Researcher: What surface does this minibinder cover on its target, an archaeal cupin type-2 domain-containing protein?

The target sequence is: MRISRLDEVGFEDFVERGSRSASRKTLVMEKFFRLRYYSLEPGGQTPFDIHDYEHVVVVVKGRGSIISREDEAPRIYHVAEGDVIHIGPRDPHQFVNTGNTPFEFLCFSTSSELYVGKVQEALGGKT

The 64-residue starting binder is: MFIVNIFSMSDEEVVEAIEELKREFREEGGKYSEEALRAADSFLDIVGFLGLEKNRRRREEEEQ

A model of the two together, with the target as the first chain:
């Protein structure tokens, strides 16, 4: 059994292209899933991303928006504390804090054996 | 993309929403291992408990 306390896990700056004012904590990193906690300051954003693995996201603090696209049309979902979001395979998504308080959420991600077995990511990376 | 607010639901609605989310993972997850599916189920059960706990606290506050 391994126990991690949220306030003892440090934030790391999320400095990928397309991110801004975003940080995250990796709470669980396992072969077949991971759990991360994200914090976006006002005006912050994650990269716009599309991938084959899925997310379940739970908004735990504040509110924000998810920028998406369906059938080539832009979509914007407004989300707030208590929202549970399923991001399915190939669902485009970018989280944006359009407010003036921190926007924070848990992000559960699955991996498939297809992805774990096909790419070097399973040996040294994630996402 | 599927979105529900678990803090605005009755206990029964929370249970139903969590089971729907689990079913969606299974329908989309024909490529996932059994271990990944069990992890998703476990995480979704925890999310459901948050909704049920919120309802329990609300009921206790109403009794005061």
């Amino acid at each position: 059994m391994r126990i991690s306390r949220l306030d003892e896990v440090g934030f790391e700056d999320f400095v990928e292209r397309g991110s801004r004012s975003a940080s995250r904590k990796t709470l669980v990193m396992e072969k077949f899933f991971r759990l991360r906690y994200y914090s976006l300051e006002p005006g912050g954003q994650t990269p716009f991303d599309i991938h084959d693995y899925e997310h379940v996201v739970v908004v735990v603090k504040g509110r924000g928006s998810i920028i998406s696209r369906e059938d080539e049309a832009p979509r914007i979902y407004h989300v707030a504390e208590g929202d549970v979001i399923h991001i399915g395979p190939r669902d485009p998504h970018q989280f944006v804090n359009t407010g003036n308080t921190p926007f924070e959420f848990l992000c559960f991600s699955t991996s498939s054996e297809l992805y774990v077995g096909k790419v070097q990511e399973a040996l040294g990376g994630k996402t | 993309m599927f979105i529900v607010n678990i803090f605005s639901m009755s206990d029964e609605e929370v249970v139903e929403a969590i089971e729907e989310l689990k079913r969606e993972f299974r329908e989309e997850g024909g490529k996932y291992s059994e271990e990944a599916l069990r992890a998703a189920d476990s995480f979704l059960d925890i999310v459901g408990f948050l909704g049920l706990e919120k309802n329990r606290r609300r009921r206790e506050e109403e009794e005061q």

Modeller: It covers a largely hydrophobic face of a beta sheet, along with the sheet's edge and nearby loops. A short binder strand pairs with the edge along target residues G82 to H86, and two binder helices lie across the face, over target residues including L35, V56, V58 and F108. All structures and binding effects here are computed rather than measured, so they may be mistaken. Each variant is built on, and compared with, the best design so far, called the reference.

Researcher: What does F25V do in the binder's first helix?

Modeller: Predicted binding is about the same, so the reference stays. F25 rests against target E54, V56, H86 and T110, while the smaller valine keeps only H86. Binder L21 now reaches target V84, which may make up for the missing ring.

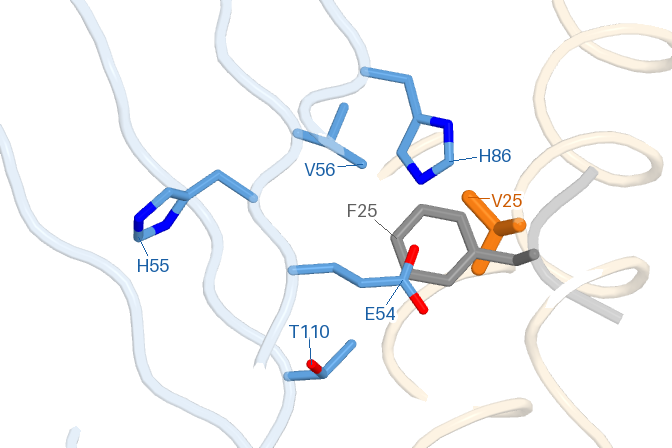
F25V is shown near target E54, V56, H86 and T110, with the old side chain gray, the new one orange and target residues blue. The close-ups each come from a single predicted structure, whose polar contacts are dashed; the text goes by what most predictions agree on, which may be fewer bonds.

Researcher: And M1A together with F2L?

Modeller: That pair is expected to reduce affinity. M1 nestles against target I66, Y77 and I85 and makes a backbone hydrogen bond to target D91, whereas alanine only grazes the area. L2 keeps the backbone bond to target H86. The missing methionine contacts are the likelier cause, although this variant doesn't separate the mutations.

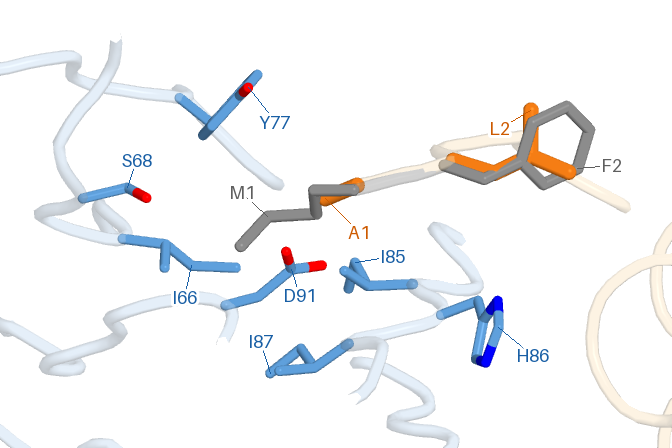
M1A and F2L are shown with target I66, Y77, I85, H86 and D91.

Researcher: What about A39G, in the second helix?

Modeller: Predicted affinity decreases. The alanine methyl sits against target F33, and glycine hardly reaches that ring or target F108. Glycine also tends to destabilize helices, so both poorer packing and extra flexibility may contribute.

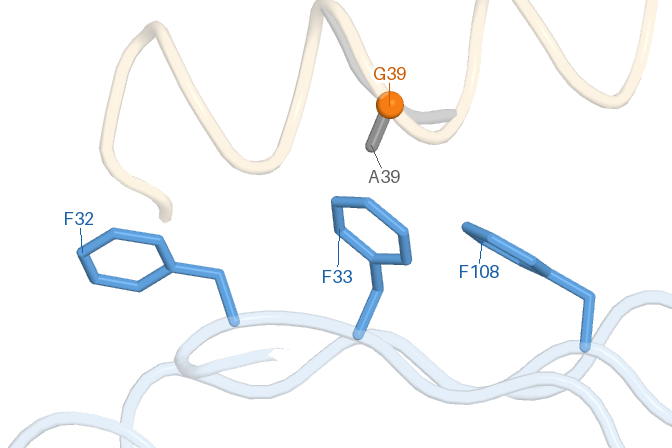
A39G is shown beside target F32, F33 and F108.

Researcher: Next door, how does A40Y fare?

Modeller: It is computed to be unfavorable. A40 touches target F108, and tyrosine keeps that contact while adding target V56. The contacts alone don't explain the loss, but the ring may be too bulky for the space between helix and sheet.

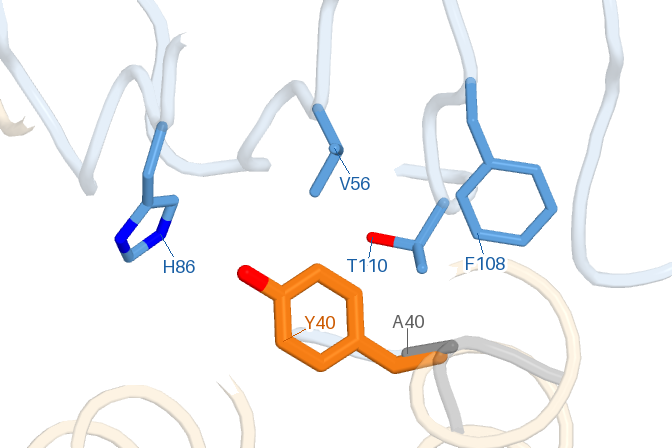
A40Y is shown with target V56, H86, F108 and T110.

Researcher: What happens with I6K, just past the binder's strand?

Modeller: There is a large predicted loss. I6 forms a backbone hydrogen bond with target G82 and leans on target V84. The lysine variant can't be placed reliably on the target, so its contacts are unknown. Plausibly, a charged side chain is a poor replacement for a branched hydrocarbon against valine.

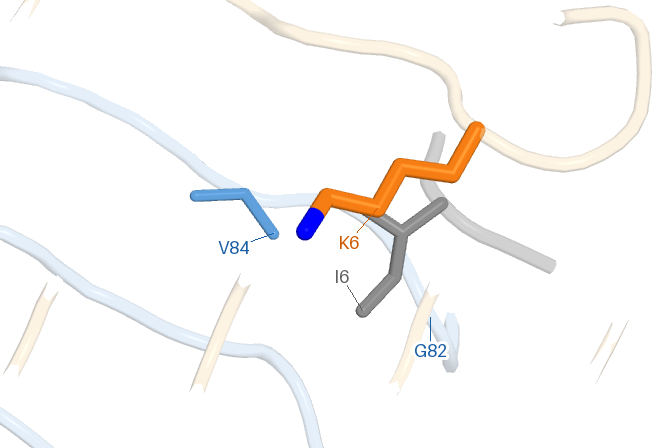
I6K is shown next to target G82 and V84.

Researcher: And F2D, within the strand?

Modeller: Predicted affinity is essentially unchanged, and the mutation isn't kept. Both residues pair with target H86 through the backbone. That bond needs no particular side chain, which probably explains why an acid can replace an aromatic ring.

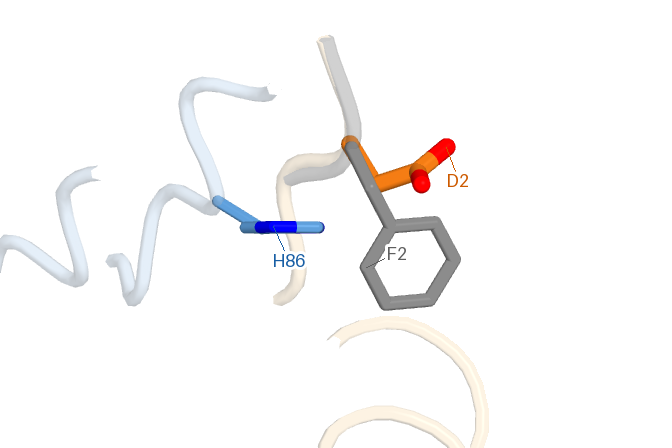
F2D is shown alongside target H86.

Researcher: What does I3M do?

Modeller: It is computed to be neutral, so the starting design remains the reference. I3 lies against target Y77, D83 and I85. Methionine trades D83 for target V79, while binder N5 picks up packing against D83. Another hydrophobic side chain of similar size seems to serve equally well.

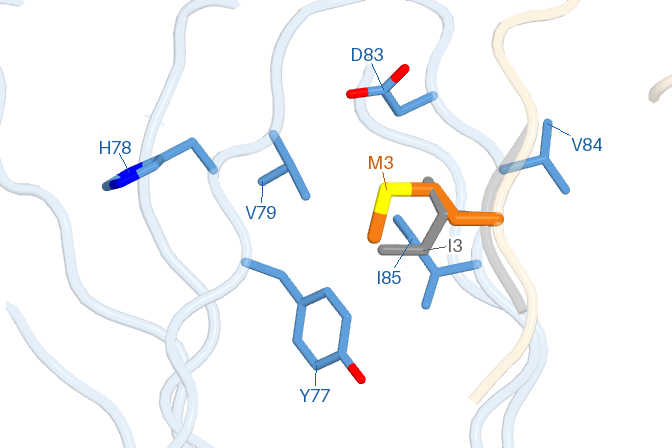
I3M is shown among target Y77, V79, D83 and I85.

Researcher: How about F2M with N5L?

Modeller: Predicted binding is much weaker, and no dependable bound arrangement emerges. In the reference, N5 hydrogen-bonds to target D83 and the backbone of target E81, and touches target G82. Leucine's side chain cannot form hydrogen bonds. Since position 2 tolerates aspartate, N5L is the stronger suspect, though it isn't tested alone.

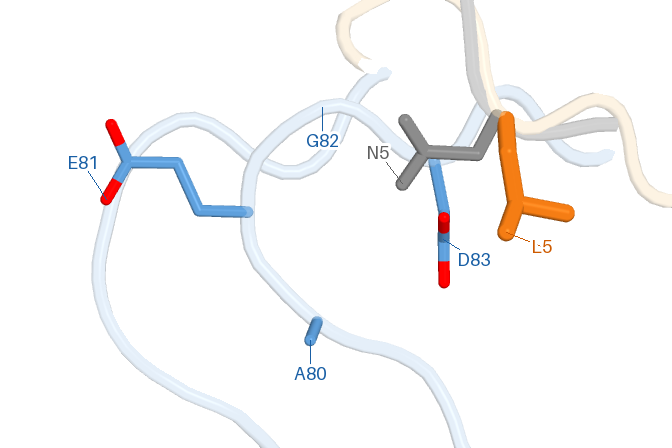
N5L is shown with target A80, E81, G82 and D83.

Researcher: What comes of L37I and A40F together?

Modeller: A predicted loss. Binder position 37 has no consistent target contact with either side chain. F40 reaches target V56 and T110 as well as F108, and binder N5 adds packing against target D83. As with A40Y, added contacts bring no benefit, which suggests crowding, although L37I could also matter.

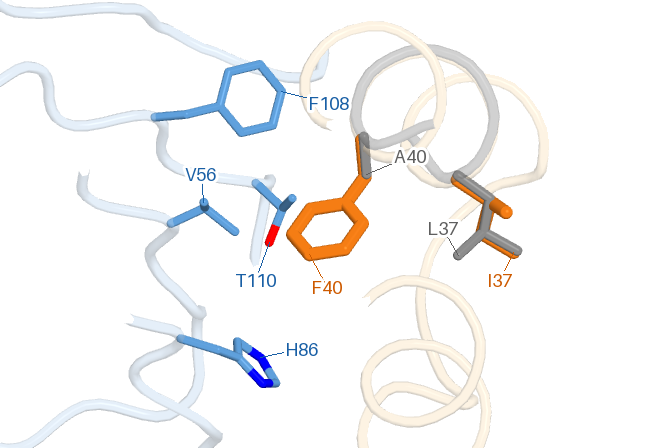
A40F and L37I are shown with target V56, H86, F108 and T110.

Researcher: And F2K combined with E28F?

Modeller: This variant is expected to enhance affinity and becomes the reference. K2 preserves the backbone bond to target H86. E28, in the first helix, only skims target E54, H86 and P89, whereas phenylalanine settles against P89. Binder Y32 also gains target Y115, and binder E35 meets target F33 while coming near the like-charged target E30. Aromatic rings often pack well on proline, but the gain can't be assigned to either mutation alone.

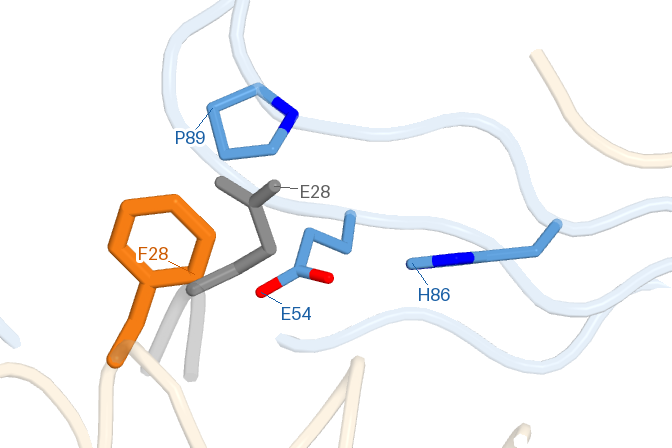
E28F is shown near target E54, H86 and P89.

Researcher: From there, what do I3R and F28E do?

Modeller: Predicted affinity decreases sharply. R3 keeps target D83 and I85 and hydrogen-bonds to the backbone of target H78, but gives up target Y77. The restored E28 still touches target P89, while the contacts just gained by binder Y32 and E35 disappear. New contacts elsewhere, including binder M1 with target I87, don't compensate. A charge at hydrophobic position 3 may be costly, but the reversion may share the blame.

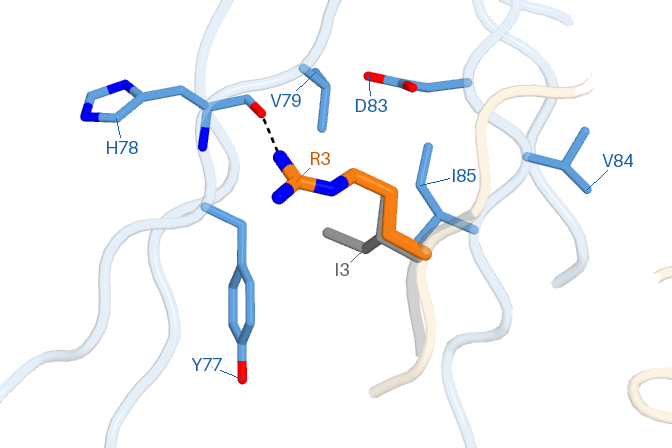
I3R is shown with target Y77, H78, D83 and I85.

Researcher: How does L44Y fare in the second helix?

Modeller: Predicted binding is stronger, and Y44 joins K2 and F28 in the reference. Both leucine and tyrosine rest on target V56. Binder F25 gains contact with target H86, while binder Y32 loses target Y115 and binder F43 loses target V58. The larger ring may seat the helices a little differently, but these shifts offer no clear explanation.

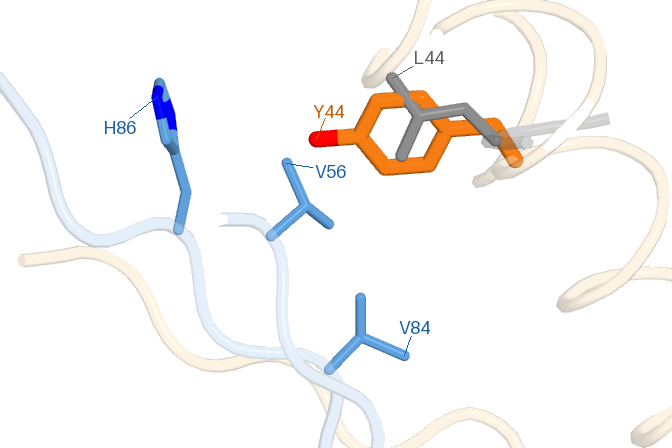
L44Y is shown beside target V56, V84 and H86.

Researcher: What about F25L with A39S?

Modeller: The pair is computed to be highly unfavorable, leaving the binder's placement uncertain. In the reference, F25 covers target V56, H86 and T110, and A39 touches target F33 and F108. Leucine removes a ring, and serine brings a hydroxyl to a nonpolar patch. The neutral F25V result points toward A39S, but it comes from an earlier reference, so the cause remains open.

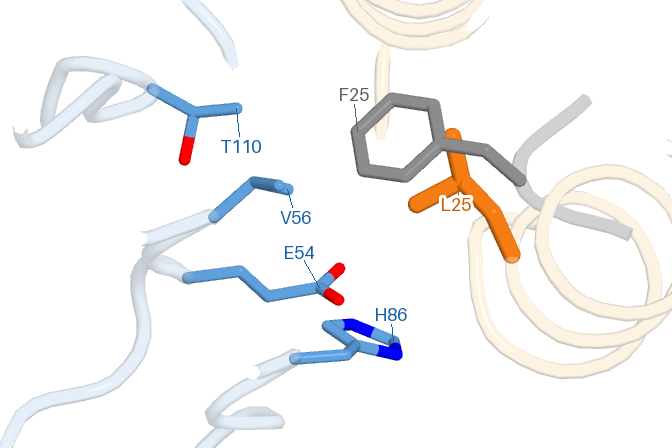
F25L is shown with target E54, V56, H86 and T110.

Researcher: What does A40Y do now that Y44 is present?

Modeller: It is again expected to reduce affinity. Beyond alanine's contact with target F108, tyrosine touches target V56, S109 and T110 and hydrogen-bonds to the backbones of target E54 and T110. However, binder F25 loses target V56 and T110, and binder S33 loses target F32. The ring seems to make its contacts by displacing other parts of the binder.

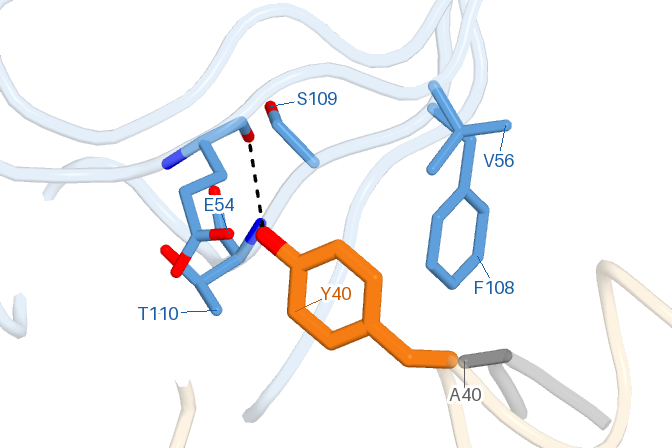
A40Y is shown among target E54, V56, F108, S109 and T110.

Researcher: And I3Q together with F25E?

Modeller: That gives a large predicted loss, with no trustworthy model of the complex. The reference has I3 against target Y77, D83 and I85, and F25 against target V56, H86 and T110. Both mutations put polar groups where hydrophobic ones cover the target, and burying them is probably costly. Their separate effects are unknown.

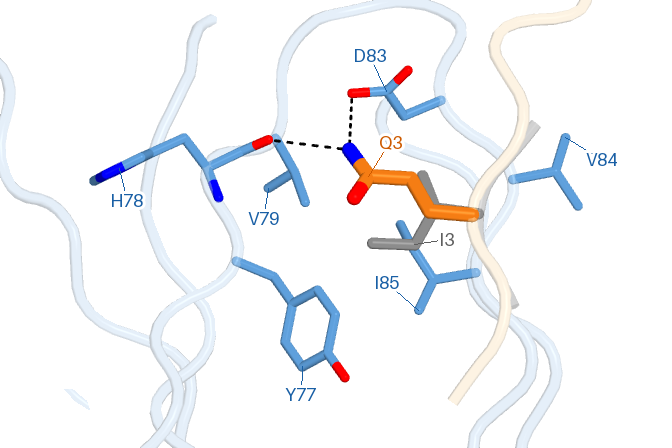
I3Q is shown near target Y77, V79, D83 and I85.

Researcher: What does adding a hydroxyl through F43Y do?

Modeller: Predicted binding is weaker. Either ring sits among target L35, V56, L106 and F108, and tyrosine adds hydrogen bonds to the backbones of target V56 and L106. Those bonds may not repay the cost of stripping water from a hydroxyl in such a hydrophobic site.

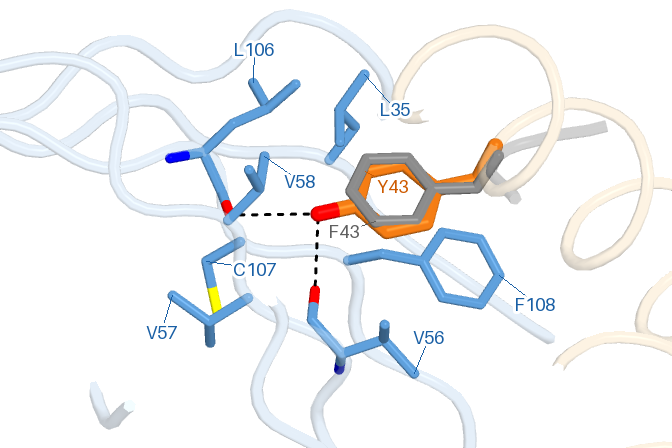
F43Y is shown with target L35, V56, V58, L106 and F108.

Researcher: How about F7A, in the loop after the strand?

Modeller: Predicted affinity decreases steeply. F7 lies over target E81 and G82, which alanine scarcely reaches. Binder N5 also loses its hydrogen bond to the E81 backbone and its contact with G82, despite added packing on target D83. The ring may both cover this turn of the target and hold N5 in position.

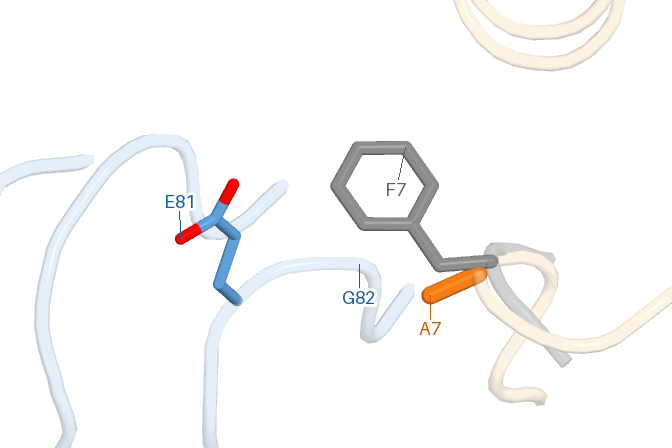
F7A is shown next to target E81 and G82.

Researcher: What happens with F28N?

Modeller: There is a predicted gain, and N28 enters the reference. F28 by now touches target E54, H86 and P89, whereas asparagine makes no lasting target contact, so the contacts don't explain the result. It does suggest that the ring is dispensable here, and cautions against crediting it for the earlier gain.

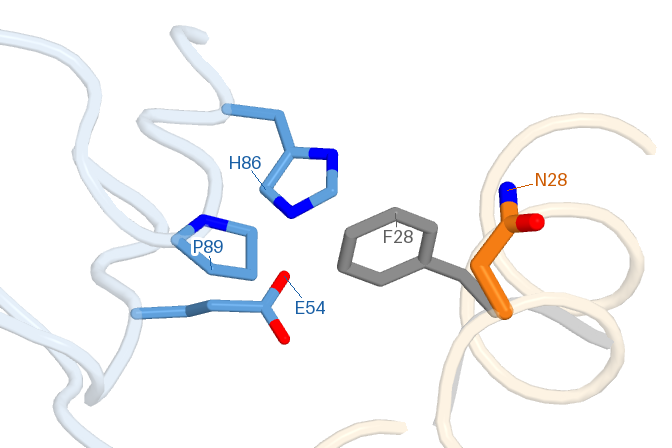
F28N is shown beside target E54, H86 and P89.

Researcher: And A36Q, in the second helix?

Modeller: It is computed to be unfavorable. Glutamine retains alanine's contact with target F32 and adds hydrogen bonds to the backbones of target F32 and T110, but binder S33 loses its contact with F32. The longer side chain may disturb the close fit near the start of this helix.

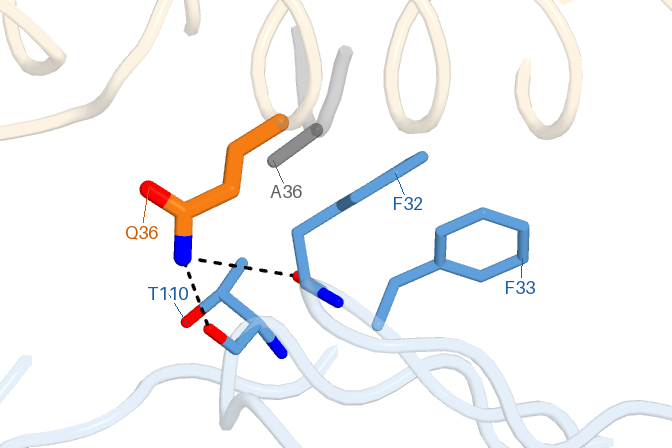
A36Q is shown with target F32, F33 and T110.

Researcher: Which design comes out best overall?

Modeller: The one carrying F2K, E28N and L44Y relative to the start. Its predicted binding is much stronger than the starting design's, and its interface is modelled with confidence.

Its sequence is: MKIVNIFSMSDEEVVEAIEELKREFRENGGKYSEEALRAADSFYDIVGFLGLEKNRRRREEEEQ

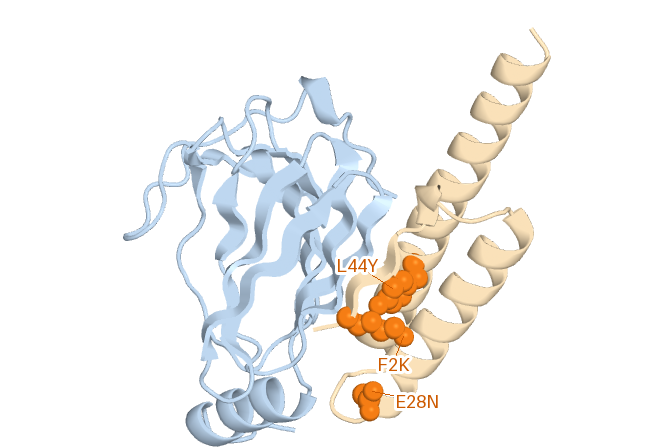
The whole final complex is shown with the target pale blue, the binder pale orange and the side chains that differ from the start as orange spheres.

Researcher: So what does this target want from a binder?

Modeller: Along the sheet's edge, the predictions favor backbone pairing of binder positions 2, 4 and 6 with target H86, V84 and G82. Position 2 accepts varied side chains, including charged ones. The clearest preferences are for hydrophobic I6 and the ring of F7, since lysine at 6 or alanine at 7 each brings a large predicted loss. Methionine at 1, isoleucine or methionine at 3 and a hydrogen-bonding asparagine at 5 also appear favored, though the losses at those positions come from paired mutations.

Across the face, the predictions favor alanine at binder positions 36, 39 and 40, close against target F32, F33 and F108. They prefer phenylalanine to tyrosine in the hydrophobic site around position 43, and tyrosine to leucine at 44, over target V56. Position 25 accepts valine as well as phenylalanine in the starting design, and position 28 does better with asparagine than phenylalanine. Binder K31 and Y32 make polar contacts with target E54 in the final model, but their importance is untested.

The predictions argue against glycine at 39, glutamine at 36, aromatic rings at 40 and polar or charged groups at the hydrophobic contacts along the edge. Extra contacts and hydrogen bonds often accompany weaker predicted binding here, so matching each side chain's size and polarity to its site appears to matter more than adding interactions.